# Designing a minibinder against a phosphoglycerate mutase

The target is a 2,3-bisphosphoglycerate-dependent phosphoglycerate mutase from the Terrabacteria group.

Target sequence: MIYLVRHGETDWNLFKRCNGMTETYLNQTGLLQAKLQAKNLKDINFDVCFCSSQIRARQFCEILYSSSVIFDERLVEMFCGEFEGMEETPEMMKAFWQAIQTGDRGTEHFRSFIKRNCDVCDMIEKDYKGRNVLIITHAANTRVINYYFTGKPQNYDWNKQVIQKGELITFAN

The site centres on the target's helical stretch from Q28 to K42, with E9, L14, F15, K165 and E167 nearby. The binder has 68 residues and two helices.

Starting binder: MSIEDLSPKEKRKIIRALIIGHQDVSRIERTFENEVAPDLDEETVKAFKKTAKALKEAIEEIAEKLLE

Modelled complex:
Amino acid sequence: MIYLVRHGETDWNLFKRCNGMTETYLNQTGLLQAKLQAKNLKDINFDVCFCSSQIRARQFCEILYSSSVIFDERLVEMFCGEFEGMEETPEMMKAFWQAIQTGDRGTEHFRSFIKRNCDVCDMIEKDYKGRNVLIITHAANTRVINYYFTGKPQNYDWNKQVIQKGELITFAN
Amino acid sequence: MSIEDLSPKEKRKIIRALIIGHQDVSRIERTFENEVAPDLDEETVKAFKKTAKALKEAIEEIAEKLLE
């Protein structure tokens, strides 16, 4: 079984600021979300954990998982470039979506972001088939990983939230 | 009826509601700081912040007990 986790709330999440490279920390809500999820998962024996190397994901992981963790740079959030720290208004999100199509304004090219997350999924399918795998990452990553394990549908909605902060979804492995 | 009488499902539902409440207090604090506090005396501002902090701490305490 694959357990795909989105890290808990930070203040930038709460106040809707675009967060890519900036190292933000779980707030008190984010810590409670981690403790709630740890309780929910307490009886599951994970064979491996892949975690984003960013602090907000590492903090969440430390509460959920006490064994050796593999930190994978491919699981870090999408780079926001010039949009870093901006309020996520509809106008800003439209401009951000346009910029990532070409990697403009210091943003990450969306196809490169898809590729690095799909590469992690390929490795898991190859090396961890039939295992209990925990993945701790960010909002945009969860949308790509969900795309992968639902069969890479042609009409996939890249803007639809798939996991709430501090929550999880599962896939057969 | 005590806390121990709640099912795990009921406890999770309450904790999620407490998290929403905690978020709402934080949003109220931000609105107060940005839109109201500049027009108030320092003593009133301090009283508001103290009350908001105490409310968030109470929410955290209840949530922690439900997580036990």

Every structure and binding effect described here is predicted by computer, not measured. Each variant is built from the running best and compared with it.

## Polar contacts of the first helix

Binder R30 rests against target F15, while P38 has no lasting contact. What do R30->K and P38->E do?

They are predicted to be harmless, ranking about level, and the start remains the running best. K30 still meets F15, suggesting that either long side chain can cover the ring.

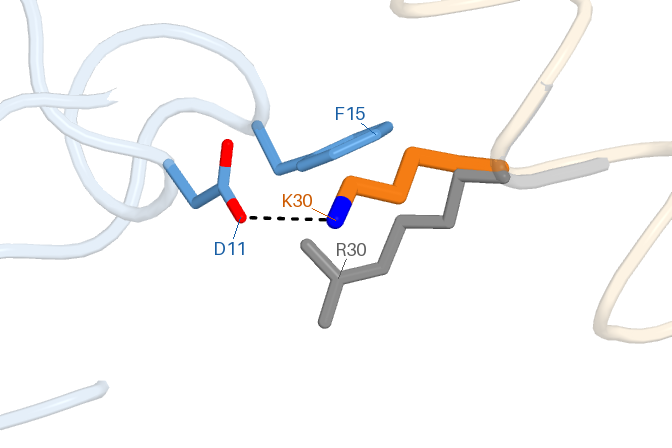
R30->K near target D11 and F15, old binder overlaid on the new pose, with the old side chain gray, the new orange and target residues blue. The close-ups each come from a single predicted structure, whose polar contacts are dashed; a bond that most other predictions lack is treated as absent in the text.

Binder Q23 hydrogen-bonds to target E9 and touches L14 and T29; P8 has no regular partner. How does P8->D with Q23->E fare?

It ranks higher and becomes the running best. D8 forms a salt bridge with target K42, and E23 with K165. These attractions plausibly outweigh placing E23 near the negative E9, though neither substitution is tested alone.

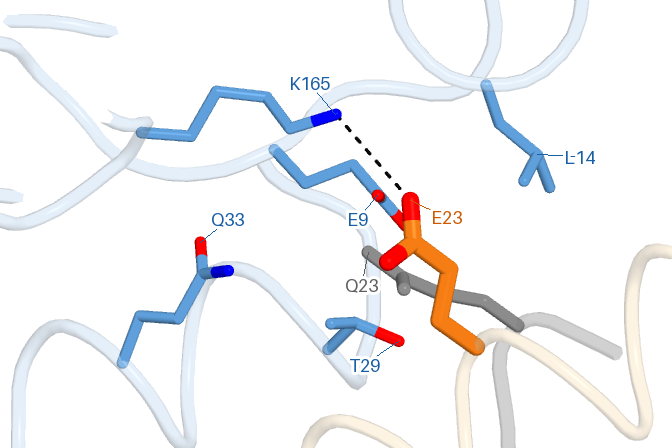
Q23->E among target E9, L14, T29, Q33 and K165.

## Contacts across both helices

Binder E60 lies against target Q28, and L67 against K35. What follows from E60->K and L67->V?

The variant ranks far lower, with no reliable placement on the target. Valine's shorter reach and weaker helix preference may contribute, as may the charge reversal.

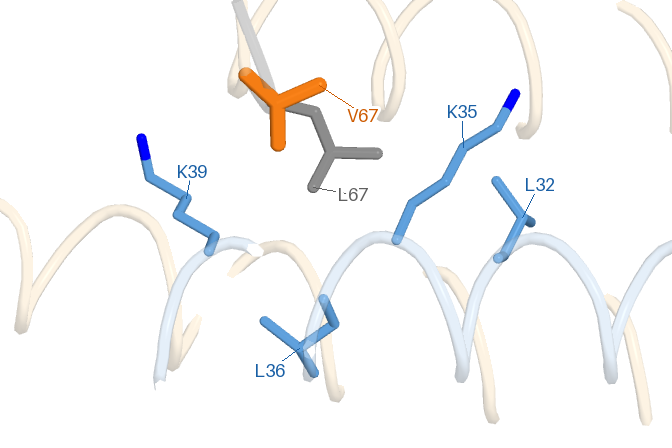
L67->V overlaid on the earlier pose, near target L32, K35, L36 and K39.

Binder E23 pairs with target K165, S26 touches L14, R30 meets L14 and F15, and L66 grazes K39. What about E23->Y, S26->V, R30->M and L66->S together?

The set is predicted to be harmful. The binder relocates, putting Y23 against target F110, I114 and Y147, and V26 and M30 against W97. Its more hydrophobic face may favor this aromatic patch.

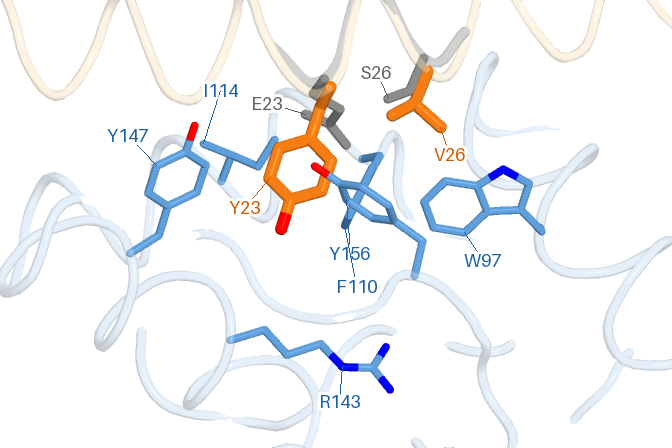
E23->Y and S26->V near target W97, F110, I114, Y147 and Y156, old binder overlaid on the new pose.

Binder H22 hydrogen-bonds to target T29, beside E23's bridge to K165. How do H22->Y and E23->F compare?

They rank far lower, and no convincing complex emerges. Phenylalanine cannot form the salt bridge, and tyrosine may be too large for histidine's place.

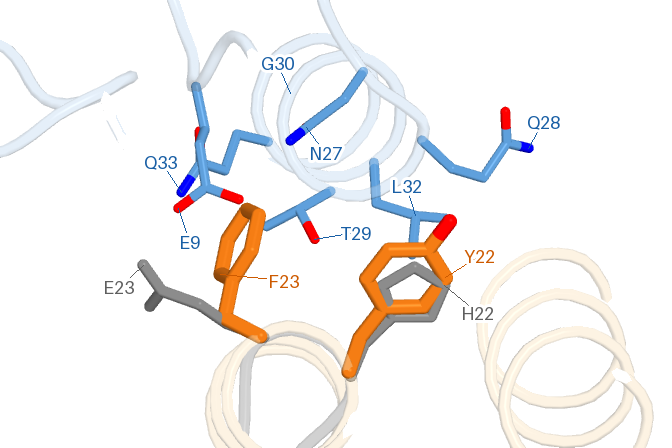
H22->Y and E23->F overlaid on the earlier pose, near target E9, Q28, T29 and L32.

Binder R16 lies across target L36 and pairs with E167, while E68 brushes K39. What comes of R16->N and E68->F?

The pair is predicted to be very harmful, leaving the binder's position uncertain. Short, neutral asparagine probably cannot replace arginine opposite E167.

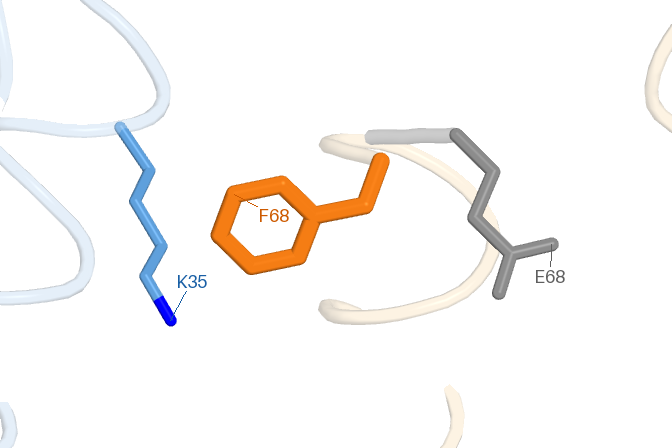
E68->F overlaid on the earlier pose, beside target K35.

Starting from those same contacts, what happens with R16->V and E68->R?

This variant ranks far lower too, again without a dependable placement. Both variants remove the charge facing target E167, a likely cause, but both also change binder E68.

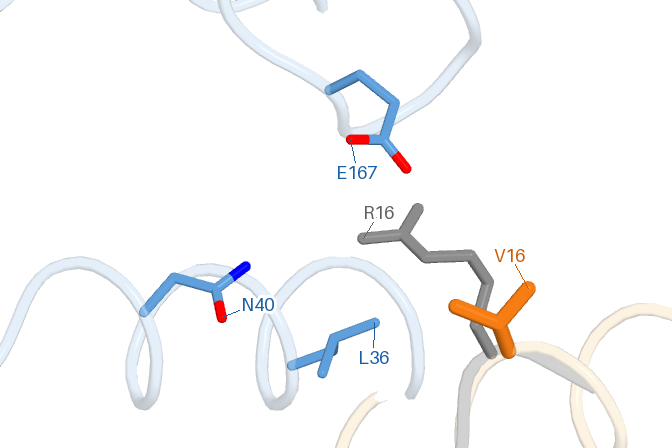
R16->V overlaid on the earlier pose, near target L36, N40 and E167.

## Along the first helix

Binder E23 sits near target E9 and K165; R30 touches F15 and hydrogen-bonds to L14's backbone. Where do E23->K and R30->H rank?

They rank lower. K23 gains a salt bridge to E9 but faces the positive K165, while H30 keeps only the F15 contact. Pairing with K165 may matter more than pairing with E9.

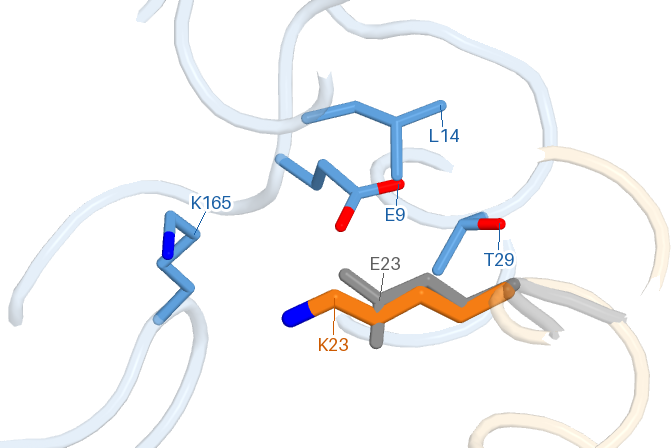
E23->K among target E9, L14, T29 and K165.

Binder R12 touches target L36 and hydrogen-bonds to N40. What if R12->I accompanies R30->H, at the position facing L14 and F15?

The combination is predicted to be helpful and becomes the running best. I12 contacts target L36, K39 and N40, H30 meets F15, and binder K11 now reaches K39. Nonpolar packing at position 12 may repay the lost hydrogen bonds. H30's presence here also suggests that K23 was the previous variant's problem.

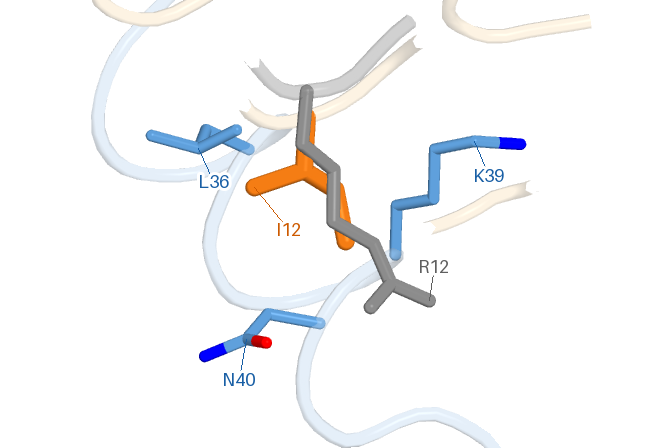
R12->I beside target L36, K39 and N40.

Binder K11 touches target K39, R16 and E23 pair with E167 and K165, and E60 meets Q28. What do K11->Y, R16->L, E23->R and E60->Q bring?

The ranking is far lower, with no trustworthy bound arrangement. Removing two salt bridges is a plausible cause, though four substitutions blur the attribution.

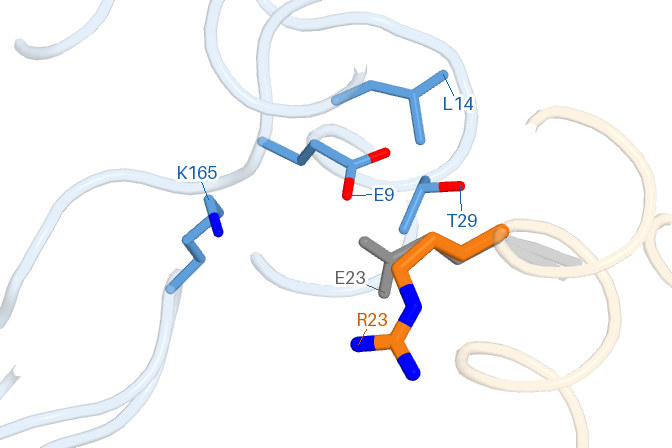
E23->R near target E9, L14, T29 and K165.

## The target's central helix and its flanks

Binder R27 touches target L14 and hydrogen-bonds to its backbone; L67 lies against K35 and K39. How do R27->P and L67->I fare?

They are predicted to be very harmful. P27 still touches L14, and I67 contacts K35 and makes a backbone hydrogen bond to K39, so contacts explain little. Proline may disturb the first helix, and isoleucine may fit less well than leucine.

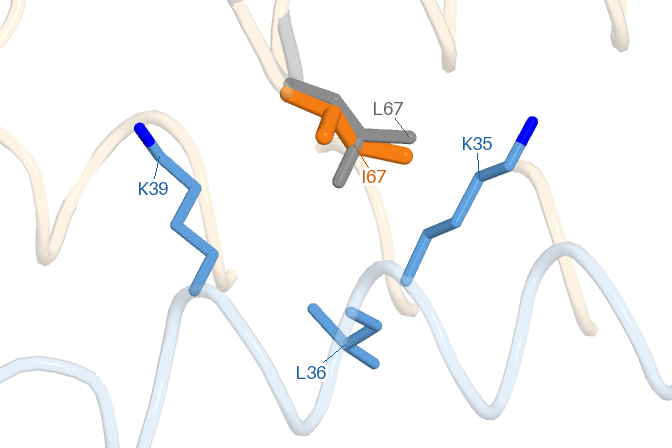
L67->I beside target K35, L36 and K39.

Binder E64 forms a salt bridge with target K35, and L67 touches K35 and K39. What is the effect of E64->T and L67->G?

The variant ranks lower. T64 loses steady contact and G67 only skims K39. Target K35 loses both a charge partner and cover for its hydrocarbon stem, which probably explains the drop.

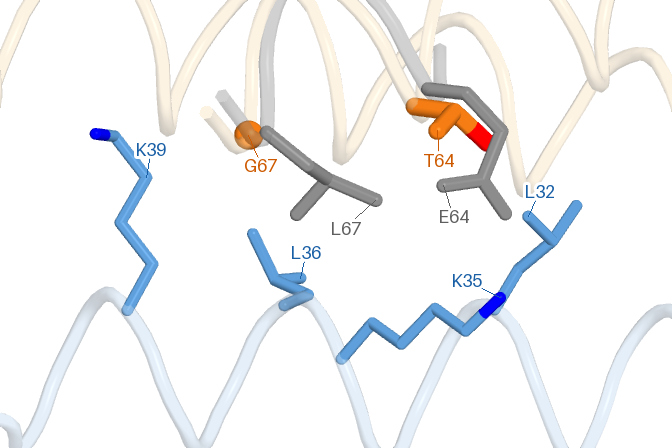
E64->T and L67->G near target L32, K35, L36 and K39.

Binder I15 meets target L36, I19 spans L32, Q33 and L36, S26 grazes L14, and T51 has no steady partner. What happens with I15->A, I19->V, S26->G and T51->G?

This variant ranks higher, and all four substitutions enter the running best. V19 keeps L32 and Q33, while A15 and G26 hardly reach the target. Binder E23 gains target T29, L67 gains L36, and E68 makes a backbone hydrogen bond to K39. Smaller side chains may let the helices settle differently, but other contacts are lost, so the cause is unclear.

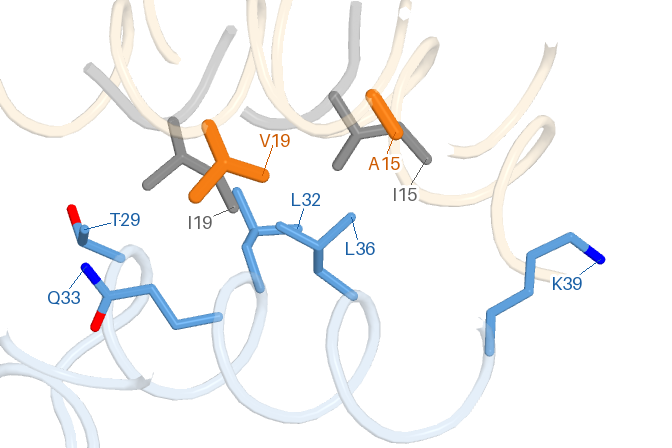
I15->A and I19->V near target T29, L32, Q33, L36 and K39.

Binder G26 and R27 brush target L14, L66 brushes K39, and L67 covers K35, L36 and K39. What results from G26->S, R27->M, L66->F and L67->I?

The set ranks far lower. S26 and M27 both contact L14, but I67 loses K39, and binder D8 no longer rests against it. Isoleucine branches nearer the backbone than leucine and may fit poorly here, although it is not tested alone.

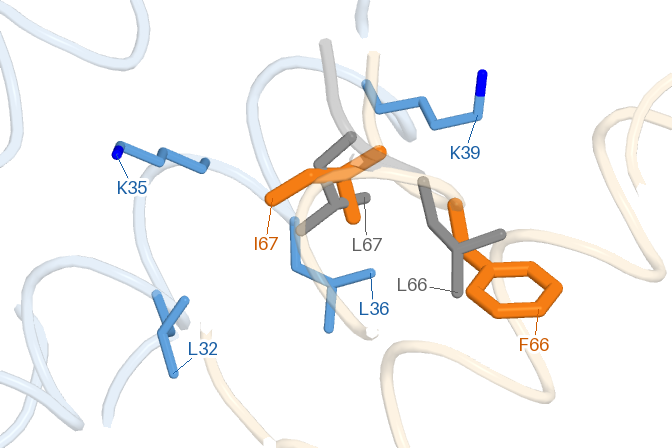
L66->F and L67->I near target L32, K35, L36 and K39.

Binder D8 pairs with target K39 and K42, R16 with E167, and E23 with K165; V19 touches L32 and Q33. How about D8->Q, R16->S, V19->M and E23->L?

Together they are predicted to be very harmful, and the binder finds no clear placement. Losing all the first helix's salt bridges to the target is the likely reason.

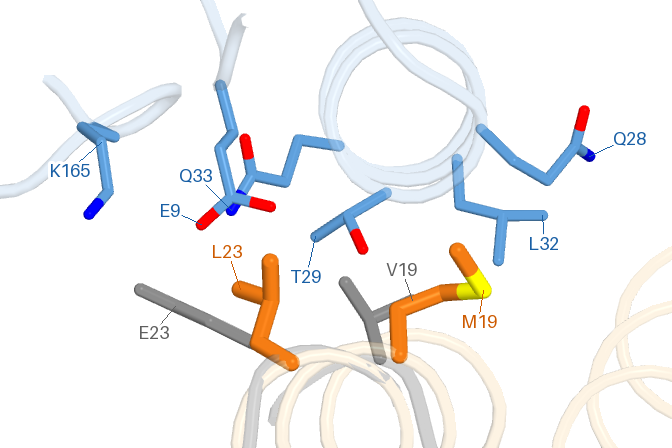
V19->M and E23->L overlaid on the earlier pose, near target E9, T29, L32, Q33 and K165.

Binder S7 has no lasting contact, K11 touches target K39, V19 meets L32 and Q33, and E60 meets Q28. What do S7->T, K11->Q, V19->I and E60->K change?

The rank is about the same, so they are predicted to be harmless but are not kept. Q11 hydrogen-bonds to K39, I19 adds L36, and K60 adds L32. These positions appear tolerant, and extra contacts need not raise the rank.

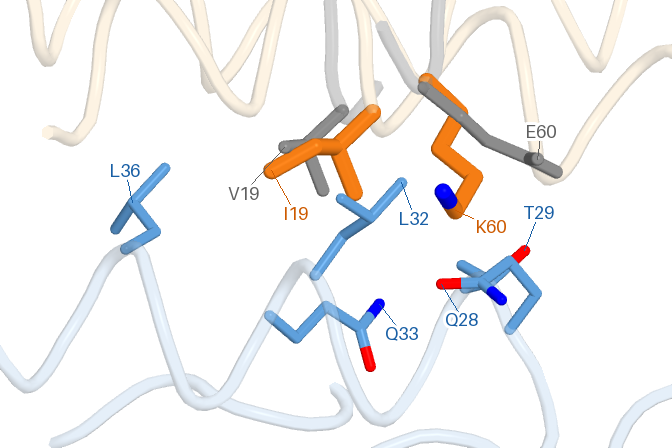
V19->I and E60->K near target Q28, T29, L32, Q33 and L36.

With binder E60 against target Q28, and L67 against K35, L36 and K39, where do E60->K and L67->E land?

They rank far lower. K60 has no steady contact, E67 keeps only K35, and binder D8 and K11 stop resting on K39. Since E60->K is tolerated in the previous variant, suspicion falls on E67: even between lysines, this spot seems to prefer a nonpolar side chain.

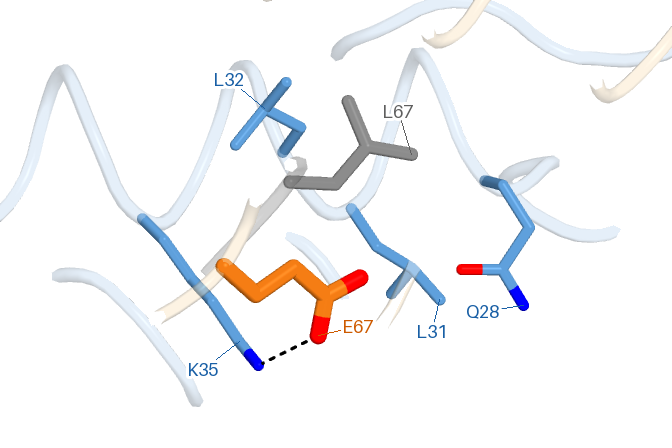
L67->E near target Q28, L31, L32 and K35, old binder overlaid on the new pose.

## The whole interface

The best design ranks far higher than the start and has a confidently predicted interface. It carries P8->D, R12->I, I15->A, I19->V, Q23->E, S26->G, R30->H and T51->G.

Final binder: MSIEDLSDKEKIKIARALVIGHEDVGRIEHTFENEVAPDLDEETVKAFKKGAKALKEAIEEIAEKLLE

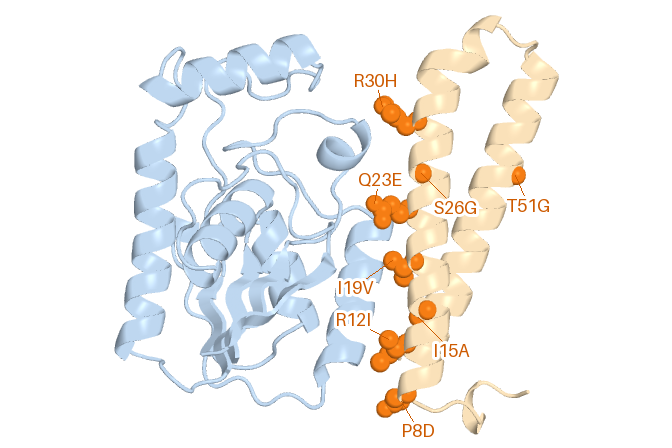
The final complex, with the target pale blue, the binder pale orange and side chains that differ from the start as orange spheres.

The predictions favor complementary charges around a nonpolar centre. Binder D8 faces target K39 and K42, R16 faces E167, E23 faces K165, and E64 faces K35. Among these charges, the favored design has leucine at 67 over target K35, L36 and K39, isoleucine at 12 against K39 and N40, and valine or isoleucine at 19 against L32 and Q33. Binder H22 supplies a hydrogen bond to target T29.

Binder positions 11, 30 and 60 accept some variation, and 15 and 26 can be small. Although every substitution is judged in company, the predictions disfavor removing R16, making position 23 positive or hydrophobic, placing proline at 27 within the helix, and replacing L67 with a smaller, beta-branched or acidic residue.